# Redesigning a nanobody against a lipocalin-like protein

The target is a lipocalin-like domain-containing protein from Spirosomataceae.

Target sequence: MKRIALFLLLLAGVALSCKKSGGTDNVTPVDPRDRMVGSYTVGGQISITSGSRTLTPTSFSGTVGVTKSTQPTELYLDFDLQSGKERLTASLKDSSFTVLDKKTEPIILNGTSFVGQYTATGQFLREGKDQKFTFVSVSQDVDLKKLTAITGTKK

Starting nanobody, numbered sequentially along the chain: EVQLVESGGGVVQPGGSLRLSCAASGSTSNIALMAWYRQAPGKQRELVALIFSPGKTDSADSVKGRFTISRVNAKDTVYLQMNSLRPEDTALYYCYMVRVRDAVISEYWGQGTLVTVSS

This is the structural model for those sequences.
Amino acid sequence: MKRIALFLLLLAGVALSCKKSGGTDNVTPVDPRDRMVGSYTVGGQISITSGSRTLTPTSFSGTVGVTKSTQPTELYLDFDLQSGKERLTASLKDSSFTVLDKKTEPIILNGTSFVGQYTATGQFLREGKDQKFTFVSVSQDVDLKKLTAITGTKK
Amino acid sequence: EVQLVESGGGVVQPGGSLRLSCAASGSTSNIALMAWYRQAPGKQRELVALIFSPGKTDSADSVKGRFTISRVNAKDTVYLQMNSLRPEDTALYYCYMVRVRDAVISEYWGQGTLVTVSS
Repeated sequence: MKRIALFLLLLAGVALSCKKSGGTDNVTPVDPRDRMVGSYTVGGQISITSGSRTLTPTSFSGTVGVTKSTQPTELYLDFDLQSGKERLTASLKDSSFTVLDKKTEPIILNGTSFVGQYTATGQFLREGKDQKFTFVSVSQDVDLKKLTAITGTKK
Repeated sequence: EVQLVESGGGVVQPGGSLRLSCAASGSTSNIALMAWYRQAPGKQRELVALIFSPGKTDSADSVKGRFTISRVNAKDTVYLQMNSLRPEDTALYYCYMVRVRDAVISEYWGQGTLVTVSS
């Protein structure tokens, strides 16, 4: 008959003993999304490659709205580009992010639409007082690749 | 400009392993993407594996579980570890890198390194 179990289950740690005394200690975590949220003016390029042949890149401009999602480490990216509007959800780790909720993107070549497998990442960065981001996505179908690059600056 | 130099190709038996490396030099700031492509005789060049900065990877279905792309952050060097090689992996393997600066895409290709898988 075992009599040991409850003693081992009472290992409640003392989690609060590391607090400093006095009123000057700032223990409130900063939400890194706070400085990232806002409206960004963006410019970008699309490059399409078929096999070894790359088509002339096309440039575009627009805006991206960055807002917090209900998940504490996620952001909404609201693209308003010449090609249309789209919301993406991004998972933020430090200053880097990965798009979560988009898995495919069409690649249009000579009027034919191909379904490419989609991956996108980016980074937030500061340049002086400016809050910026970079964003790169790839959509790939066999030997057909659509590369999109975007740089944004917060208004 | 960015210059890419591949190495590590050679002749190997089926089931063997090789490690390809690609070193970047020149204006290597803002490299957003590194990849390996391959072109077998009579076929189109195809993507093998890619790695984004800051490290997300993807690979072709035909090589998943056998090939692994990795990078050394401080050296702008990308590797392709190739295991369980098959004759159909025989191809010229190209290093590829994308630089993005001020929303401008610049794409760079190496000259290729030959991998031959034969008994």

Every structure and binding outcome described here comes from a computer model, and none has been measured.

Variant 1. The change p.Ile105Thr, in the nanobody's CDR3 loop, is predicted to be strongly destabilizing for binding. In the parent sequence, Ile105 lies against the target's Gln45, Leu147 and Ala149, and its backbone forms a hydrogen bond with Gln45. With threonine there, the model cannot place the nanobody with confidence. A smaller, more polar side chain probably covers this largely nonpolar patch too poorly.

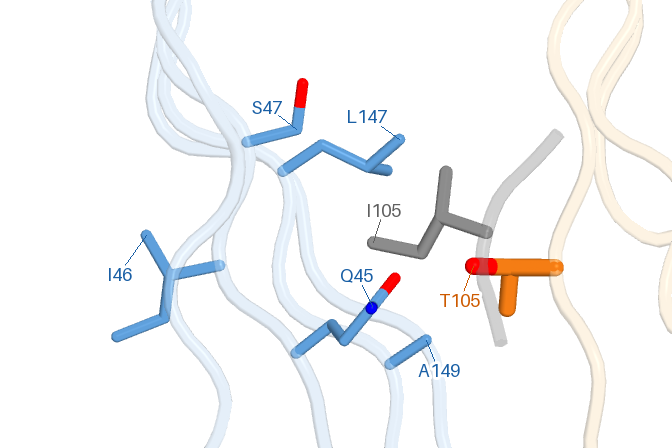
The p.Ile105Thr variant laid onto the parent's pose, with the old side chain in gray, the new one in orange, and target residues including Gln45, Leu147 and Ala149 in blue. Here and below, any dashes link polar atoms that lie close in one sampled model; the description keeps to bonds found in a majority of the models.

Variant 2. With p.Pro54Met, in CDR2, the predicted interface is about as good as that of the parent sequence. Proline rests against the target's Ser96, and the longer methionine keeps that contact while reaching the target's Thr121. Extra nonpolar contact seems to be worth little among these small polar side chains, and proline stays.

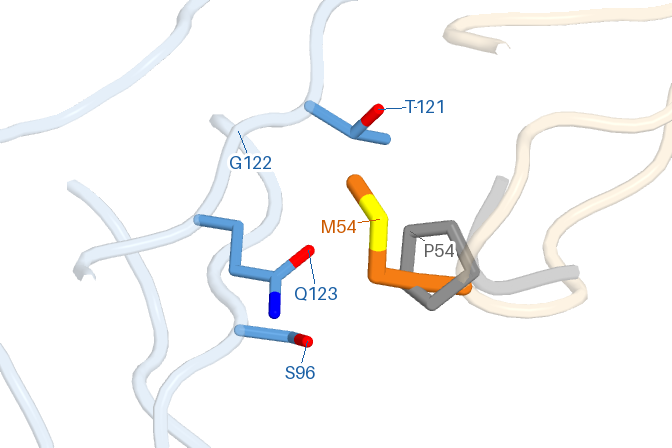
The p.Pro54Met change beside the target's Ser96, Thr121, Gly122 and Gln123.

Variant 3. Per the model, p.Ile105Asn severely impairs recognition of the target. No reliable binding arrangement emerges, so there are no new contacts to compare with the old. Asparagine is close to isoleucine in size but carries a polar amide. Together with the threonine result, this suggests that the target's Leu147 and Ala149 need a hydrophobic partner.

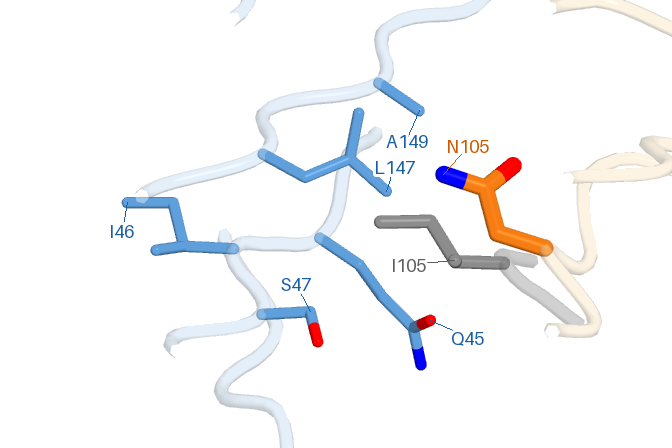
The p.Ile105Asn variant overlaid on the parent's pose, near the target's Gln45, Leu147 and Ala149.

Variant 4. According to the prediction, the variant combining p.Leu50Val and p.Phe52Trp in CDR2 binds much as the parent sequence does. The nanobody's Leu50 only grazes the target's Val138, and valine makes no lasting contact. Tryptophan covers the same target residues as phenylalanine (Thr119, Thr121, Val136 and Val138) and adds Ser137. The nanobody's framework residue Gln44 also gains a hydrogen bond to the target's Asp143. The changes may each be neutral or may cancel out, and neither is kept.

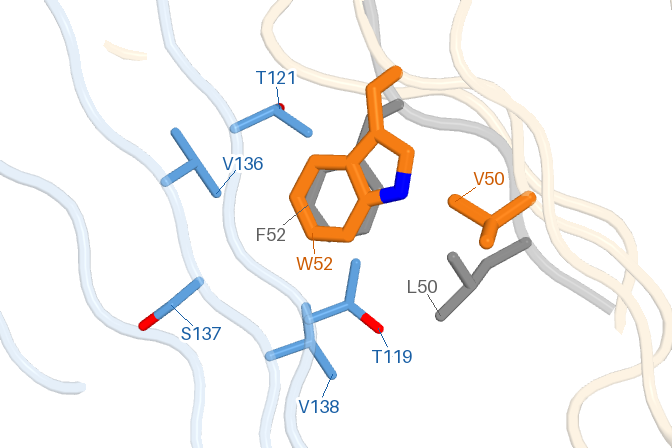
The p.Phe52Trp and p.Leu50Val changes with the target's Thr119, Thr121, Val136, Ser137 and Val138.

Variant 5. For p.Glu107Gln, in CDR3, the computed verdict is that binding is destabilized. The parent's glutamate forms a salt bridge with the target's Lys145, hydrogen-bonds to its Ser47 and leans on its Leu147. Glutamine has nearly the same shape but no charge, and the modelled complex becomes uncertain. Losing the attraction to the lysine is the likeliest cause.

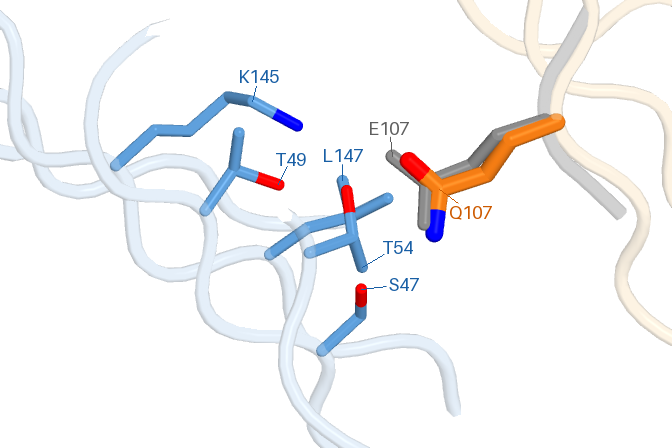
The p.Glu107Gln variant placed on the parent's pose, near the target's Ser47, Lys145 and Leu147.

Variant 6. Pairing p.Leu50Ile in CDR2 with p.Ala103Thr in CDR3 gives a predicted interface roughly equal to the parent's. Isoleucine, like leucine, just brushes the target's Val138. The nanobody's Ala103 sits against the target's Gly43 and makes a backbone hydrogen bond to its Thr151. Threonine extends the contact to the target's Gly44 but loses that bond, while the nanobody's Gln44 gains one to the target's Asp143. The gains and losses appear to balance, and the parent sequence stands.

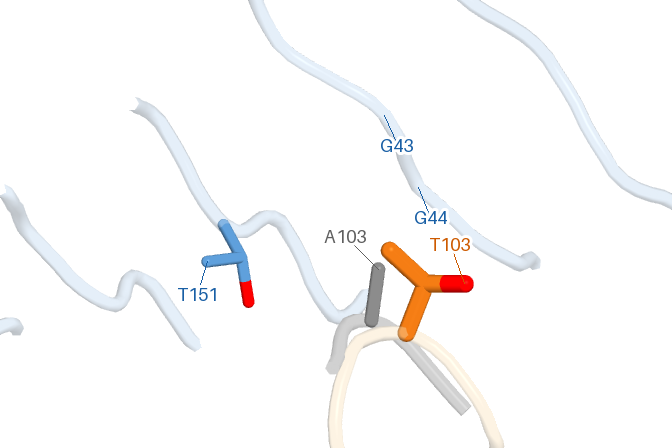
The p.Ala103Thr change beside the target's Gly43, Gly44 and Thr151.

Variant 7. In the model, p.Pro54His enhances recognition of the target. Histidine keeps proline's contact with the target's Ser96 and reaches its Gly122 and Gln123, hydrogen-bonding to the glycine's backbone and to the glutamine. Methionine added reach here without benefit, so the polar ring probably makes the difference. The bond from the nanobody's Gln44 to the target's Asp143 appears too, though it also did in neutral variants. This variant becomes the parent sequence.

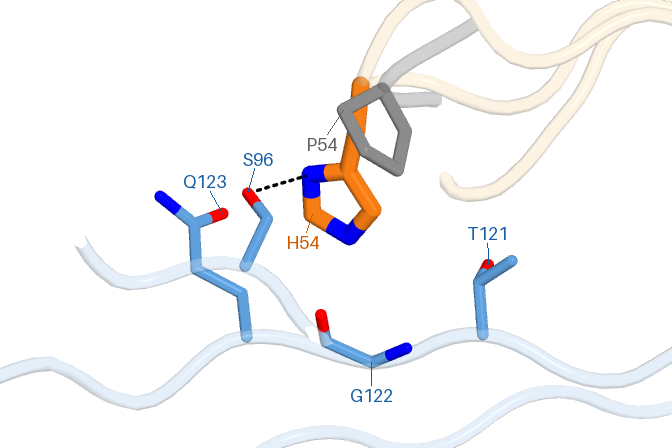
The p.Pro54His change among the target's Ser96, Thr121, Gly122 and Gln123.

Variant 8. The p.Ser53Leu variant is predicted to bind far worse than the new parent sequence. Serine, between Phe52 and His54 in CDR2, has no consistent contact with the target. Leucine only skims the target's Gln123, and the nanobody's Gln44 loses its hydrogen bond to the target's Asp143. These small differences do not explain so large a drop. Perhaps the loop, with these neighbours, cannot position a bulky side chain usefully.

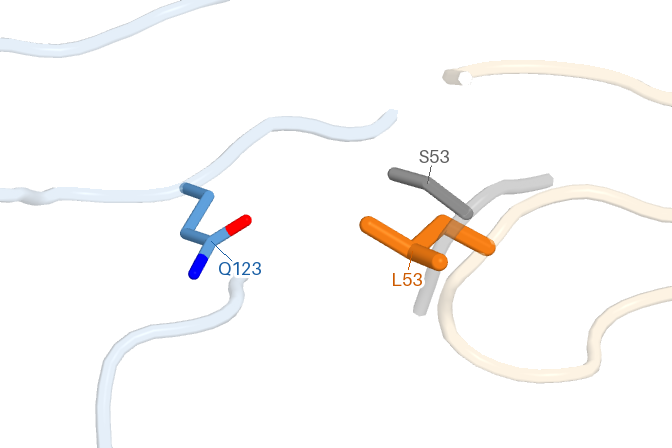
The p.Ser53Leu change next to the target's Gln123.

Variant 9. Made together, p.Phe52Thr and p.His54Thr are predicted to be strongly stabilizing for binding. Phenylalanine lay across the target's Thr119, Thr121, Val136 and Val138, whereas the nanobody's new Thr52 meets the target's Thr98 and Thr121. Its Thr54 gives up histidine's hydrogen bonds and settles against the target's Lys93, Ser96, Phe97 and Thr98. Both new threonines hydrogen-bond to that Thr98. Nearby, the nanobody's Leu50 now contacts the target's Thr119, and the nanobody's Ser53 bonds to the target's Thr121 through backbone and side chain. In CDR3, Val98 loses contact with the target's Leu147, and Glu107 loses its bond to the target's Ser47. Small hydroxyl-bearing residues seem to let CDR2 fit these threonine-rich strands more closely, although neither change can be credited alone. Both are carried forward.

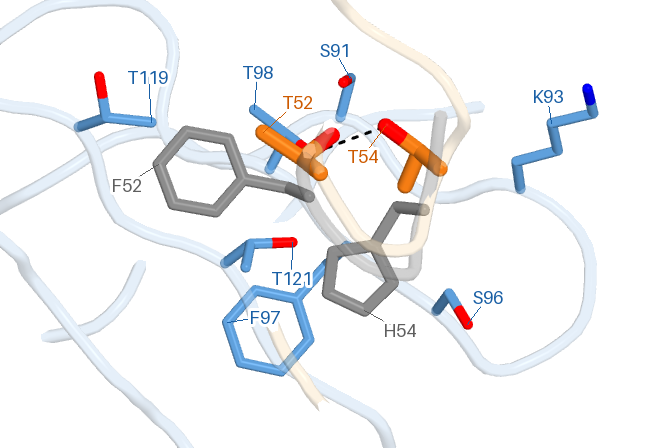
The p.Phe52Thr and p.His54Thr changes, with the old nanobody laid onto the new pose, near the target's Lys93, Ser96, Thr98 and Thr121.

Variant 10. With p.Leu33Ile in CDR1 and p.Val104Thr in CDR3, the computed interface is far worse than the parent's. Isoleucine keeps leucine's contacts with the target's Thr121 and Val138 and adds Val136, while nanobody position 104 hardly meets the target's Gln45 either way. The losses show up in CDR2, where Thr52 no longer rests on the target's Thr98, and Ser53 loses its backbone bond to the target's Thr121 and a bond to the target's backbone at Gly122. Isoleucine's different branching may nudge the neighbouring loop, but the effects of the two changes cannot be separated.

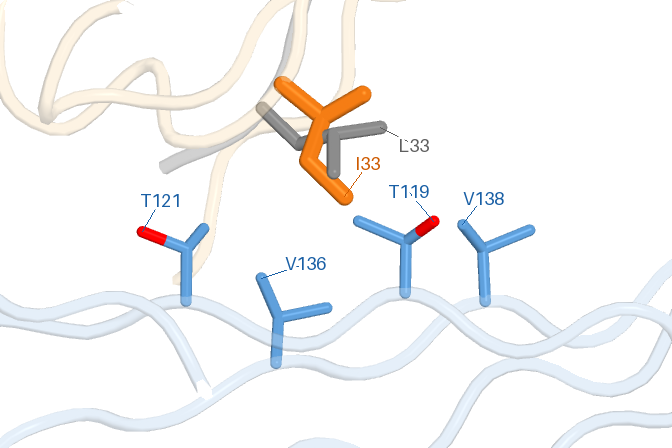
The p.Leu33Ile change with the target's Thr119, Thr121, Val136 and Val138.

Variant 11. Per the model, combining p.Ser53Met with p.Glu107Trp greatly impairs recognition, leaving no trustworthy picture of the complex. Methionine removes the hydroxyl that bonds to the target's Thr121 and Gly122. Tryptophan puts a large, uncharged ring where glutamate pairs with the target's Lys145. Variant 5 makes the lost charge a plausible cause, but either change could contribute.

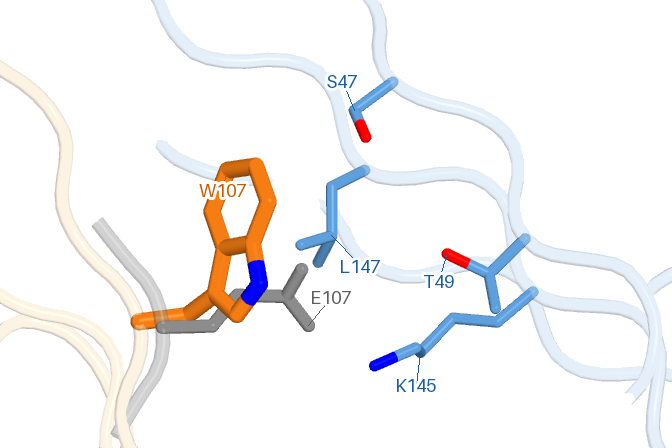
The p.Glu107Trp change, with the variant laid onto the parent's pose, near the target's Ser47, Thr49, Lys145 and Leu147.

Variant 12. According to the prediction, the variant with p.Thr52Phe and p.Ser53Pro binds far worse than the parent sequence. The restored phenylalanine touches the target's Thr119 and Thr121 but gives up the hydrogen bond to its Thr98. Proline, which has neither serine's hydroxyl nor a backbone amide hydrogen, makes no stable contact. The nanobody's Thr54 also loses its packing against the target's Lys93 and Thr98. New contacts from the nanobody's Leu47 and Val98 apparently cannot make up for the disrupted polar network.

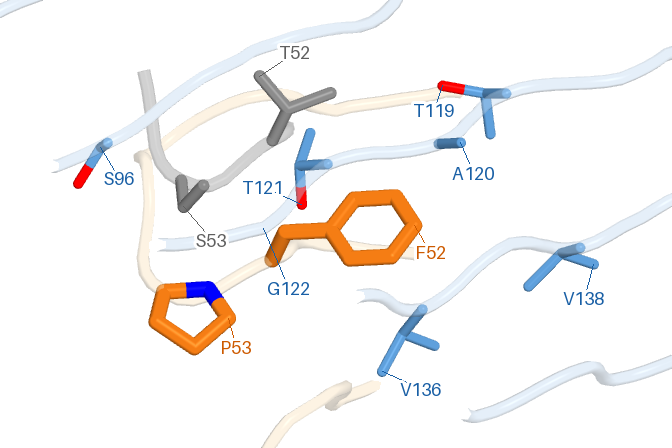
The p.Thr52Phe and p.Ser53Pro changes near the target's Ser96, Thr119, Thr121 and Gly122.

Variant 13. The change p.Tyr96Lys, in CDR3, is computed to be highly destabilizing for binding. The parent's tyrosine hydrogen-bonds to the target's Lys145, and with lysine in its place the model finds no convincing fit. The change removes an aromatic ring and would bring a positive charge close to another, so lost bonding and repulsion may both play a part.

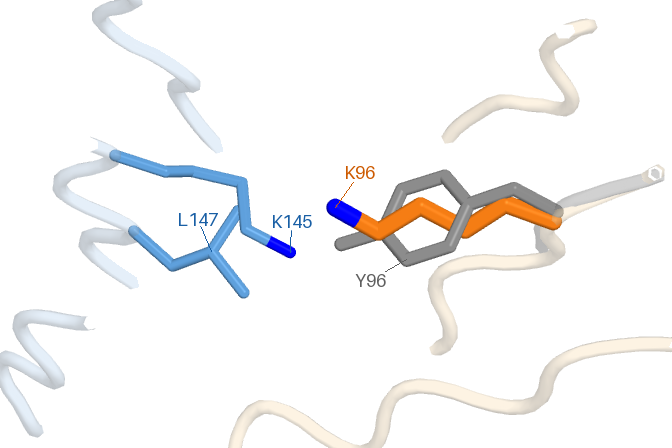
The p.Tyr96Lys variant overlaid on the parent's pose, beside the target's Lys145 and Leu147.

Variant 14. When p.Glu107Gln is made in the current parent sequence, the predicted interface is far worse. Here the glutamate no longer bonds to the target's Ser47, but it retains the salt bridge to the target's Lys145 and the contact with its Leu147. Glutamine again leaves the nanobody's placement uncertain, which strengthens the inference that the negative charge is what counts.

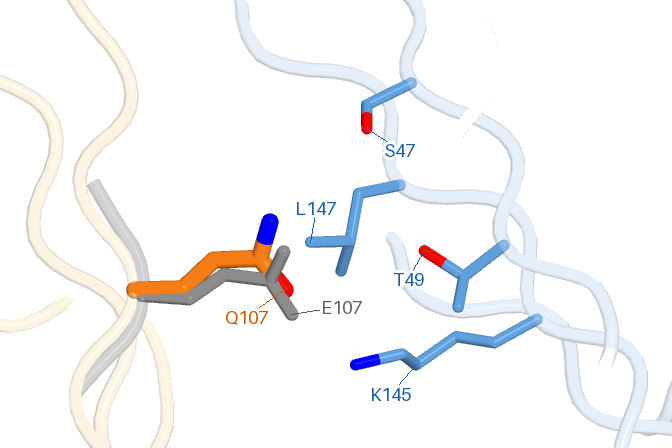
The p.Glu107Gln variant placed on the current parent's pose, near the target's Ser47, Thr49, Lys145 and Leu147.

Variant 15. In the model, p.Ser53Leu, now between two threonines, enhances recognition of the target. Leucine gives up serine's side-chain hydrogen bonds but keeps the backbone bond to the target's Thr121, and it nestles against the target's Gly122 and Gln123. The nanobody's Leu47 and Val98 regain contact with the target's Gln140 and Leu147, respectively, and the nanobody's Lys56 is no longer close to the like charge of the target's Lys103. The same change fared far worse in variant 8, so its value depends on its neighbours, probably because they set where the loop's backbone lies. This variant becomes the parent sequence.

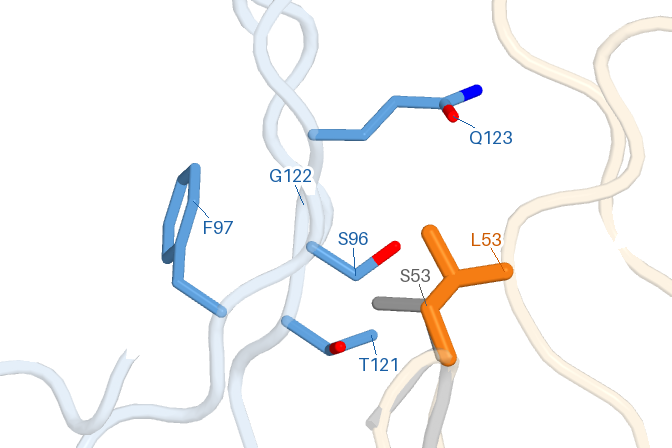
The p.Ser53Leu change among the target's Ser96, Phe97, Thr121, Gly122 and Gln123.

Variant 16. The p.Asp102Glu variant is predicted to bind about as well as the parent sequence. Either acidic side chain at this CDR3 position makes only glancing contact with the target's Thr151. Lengthening a residue at the edge of the interface while keeping its charge seems to matter little, and aspartate stays.

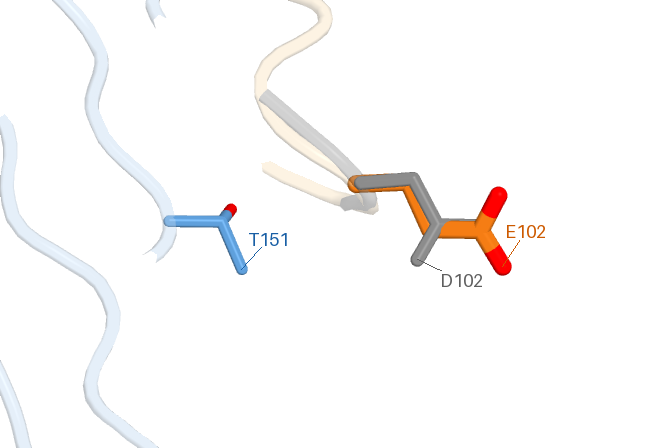
The p.Asp102Glu change next to the target's Thr151.

Variant 17. For p.Leu53Asn, the predicted verdict is a large loss of binding stability. Asparagine touches and hydrogen-bonds to the target's Thr121 and bonds to the backbone of its Gly122, but leucine's backbone bond and its packing against the target's Gly122 and Gln123 are gone. The nanobody's Thr52 and Thr54 also stop packing against the target's Thr98, and the nanobody's Tyr96 loses its bond to the target's Lys145. The new hydrogen bonds appear to come at the expense of the wider fit.

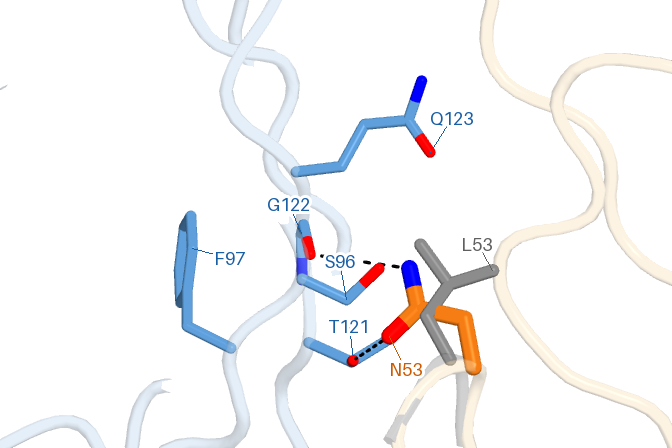
The p.Leu53Asn change with the target's Ser96, Phe97, Thr121, Gly122 and Gln123.

The best design overall is variant 15, which is predicted to bind far better than the starting nanobody. It differs from the start by p.Phe52Thr, p.Ser53Leu and p.Pro54Thr, all in CDR2.

Final sequence: EVQLVESGGGVVQPGGSLRLSCAASGSTSNIALMAWYRQAPGKQRELVALITLTGKTDSADSVKGRFTISRVNAKDTVYLQMNSLRPEDTALYYCYMVRVRDAVISEYWGQGTLVTVSS

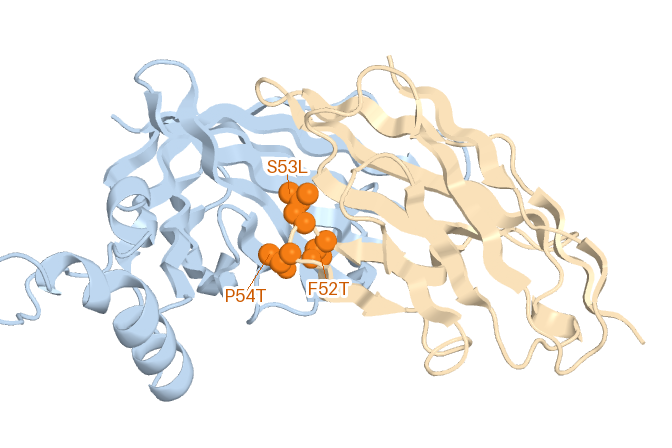
The whole final complex, with the target in pale blue, the nanobody in pale orange and the side chains that differ from the start as orange spheres.

So what does this target want from a binder? In CDR2, the predictions favor small hydroxyl-bearing side chains at positions 52 and 54, where a pair of threonines hydrogen-bonds to the target's Thr98. With that pair in place, they favor leucine at position 53, its backbone bonded to the target's Thr121 and its side chain against the target's Gly122 and Gln123.

In CDR3, they favor a hydrophobic Ile105 over the target's Leu147 and Ala149, along with a negatively charged Glu107 and a hydrogen-bonding Tyr96 to meet the target's Lys145. Supporting contacts in the final model include the nanobody's Leu33 on the target's Val138, and hydrogen bonds from the framework's Tyr37 and Gln44 to the target's Gln140 and Asp143, respectively.

The predictions disfavor small polar residues at nanobody position 105, loss of the charge at 107, lysine at 96, asparagine at 53, and leucine at 53 when phenylalanine and histidine flank it. Proline at 53 together with phenylalanine at 52 also fares poorly. The modest changes tried at positions 50, 102 and 103 bring no predicted gain, and added contacts seem to help only when the rest of the interface still fits around them.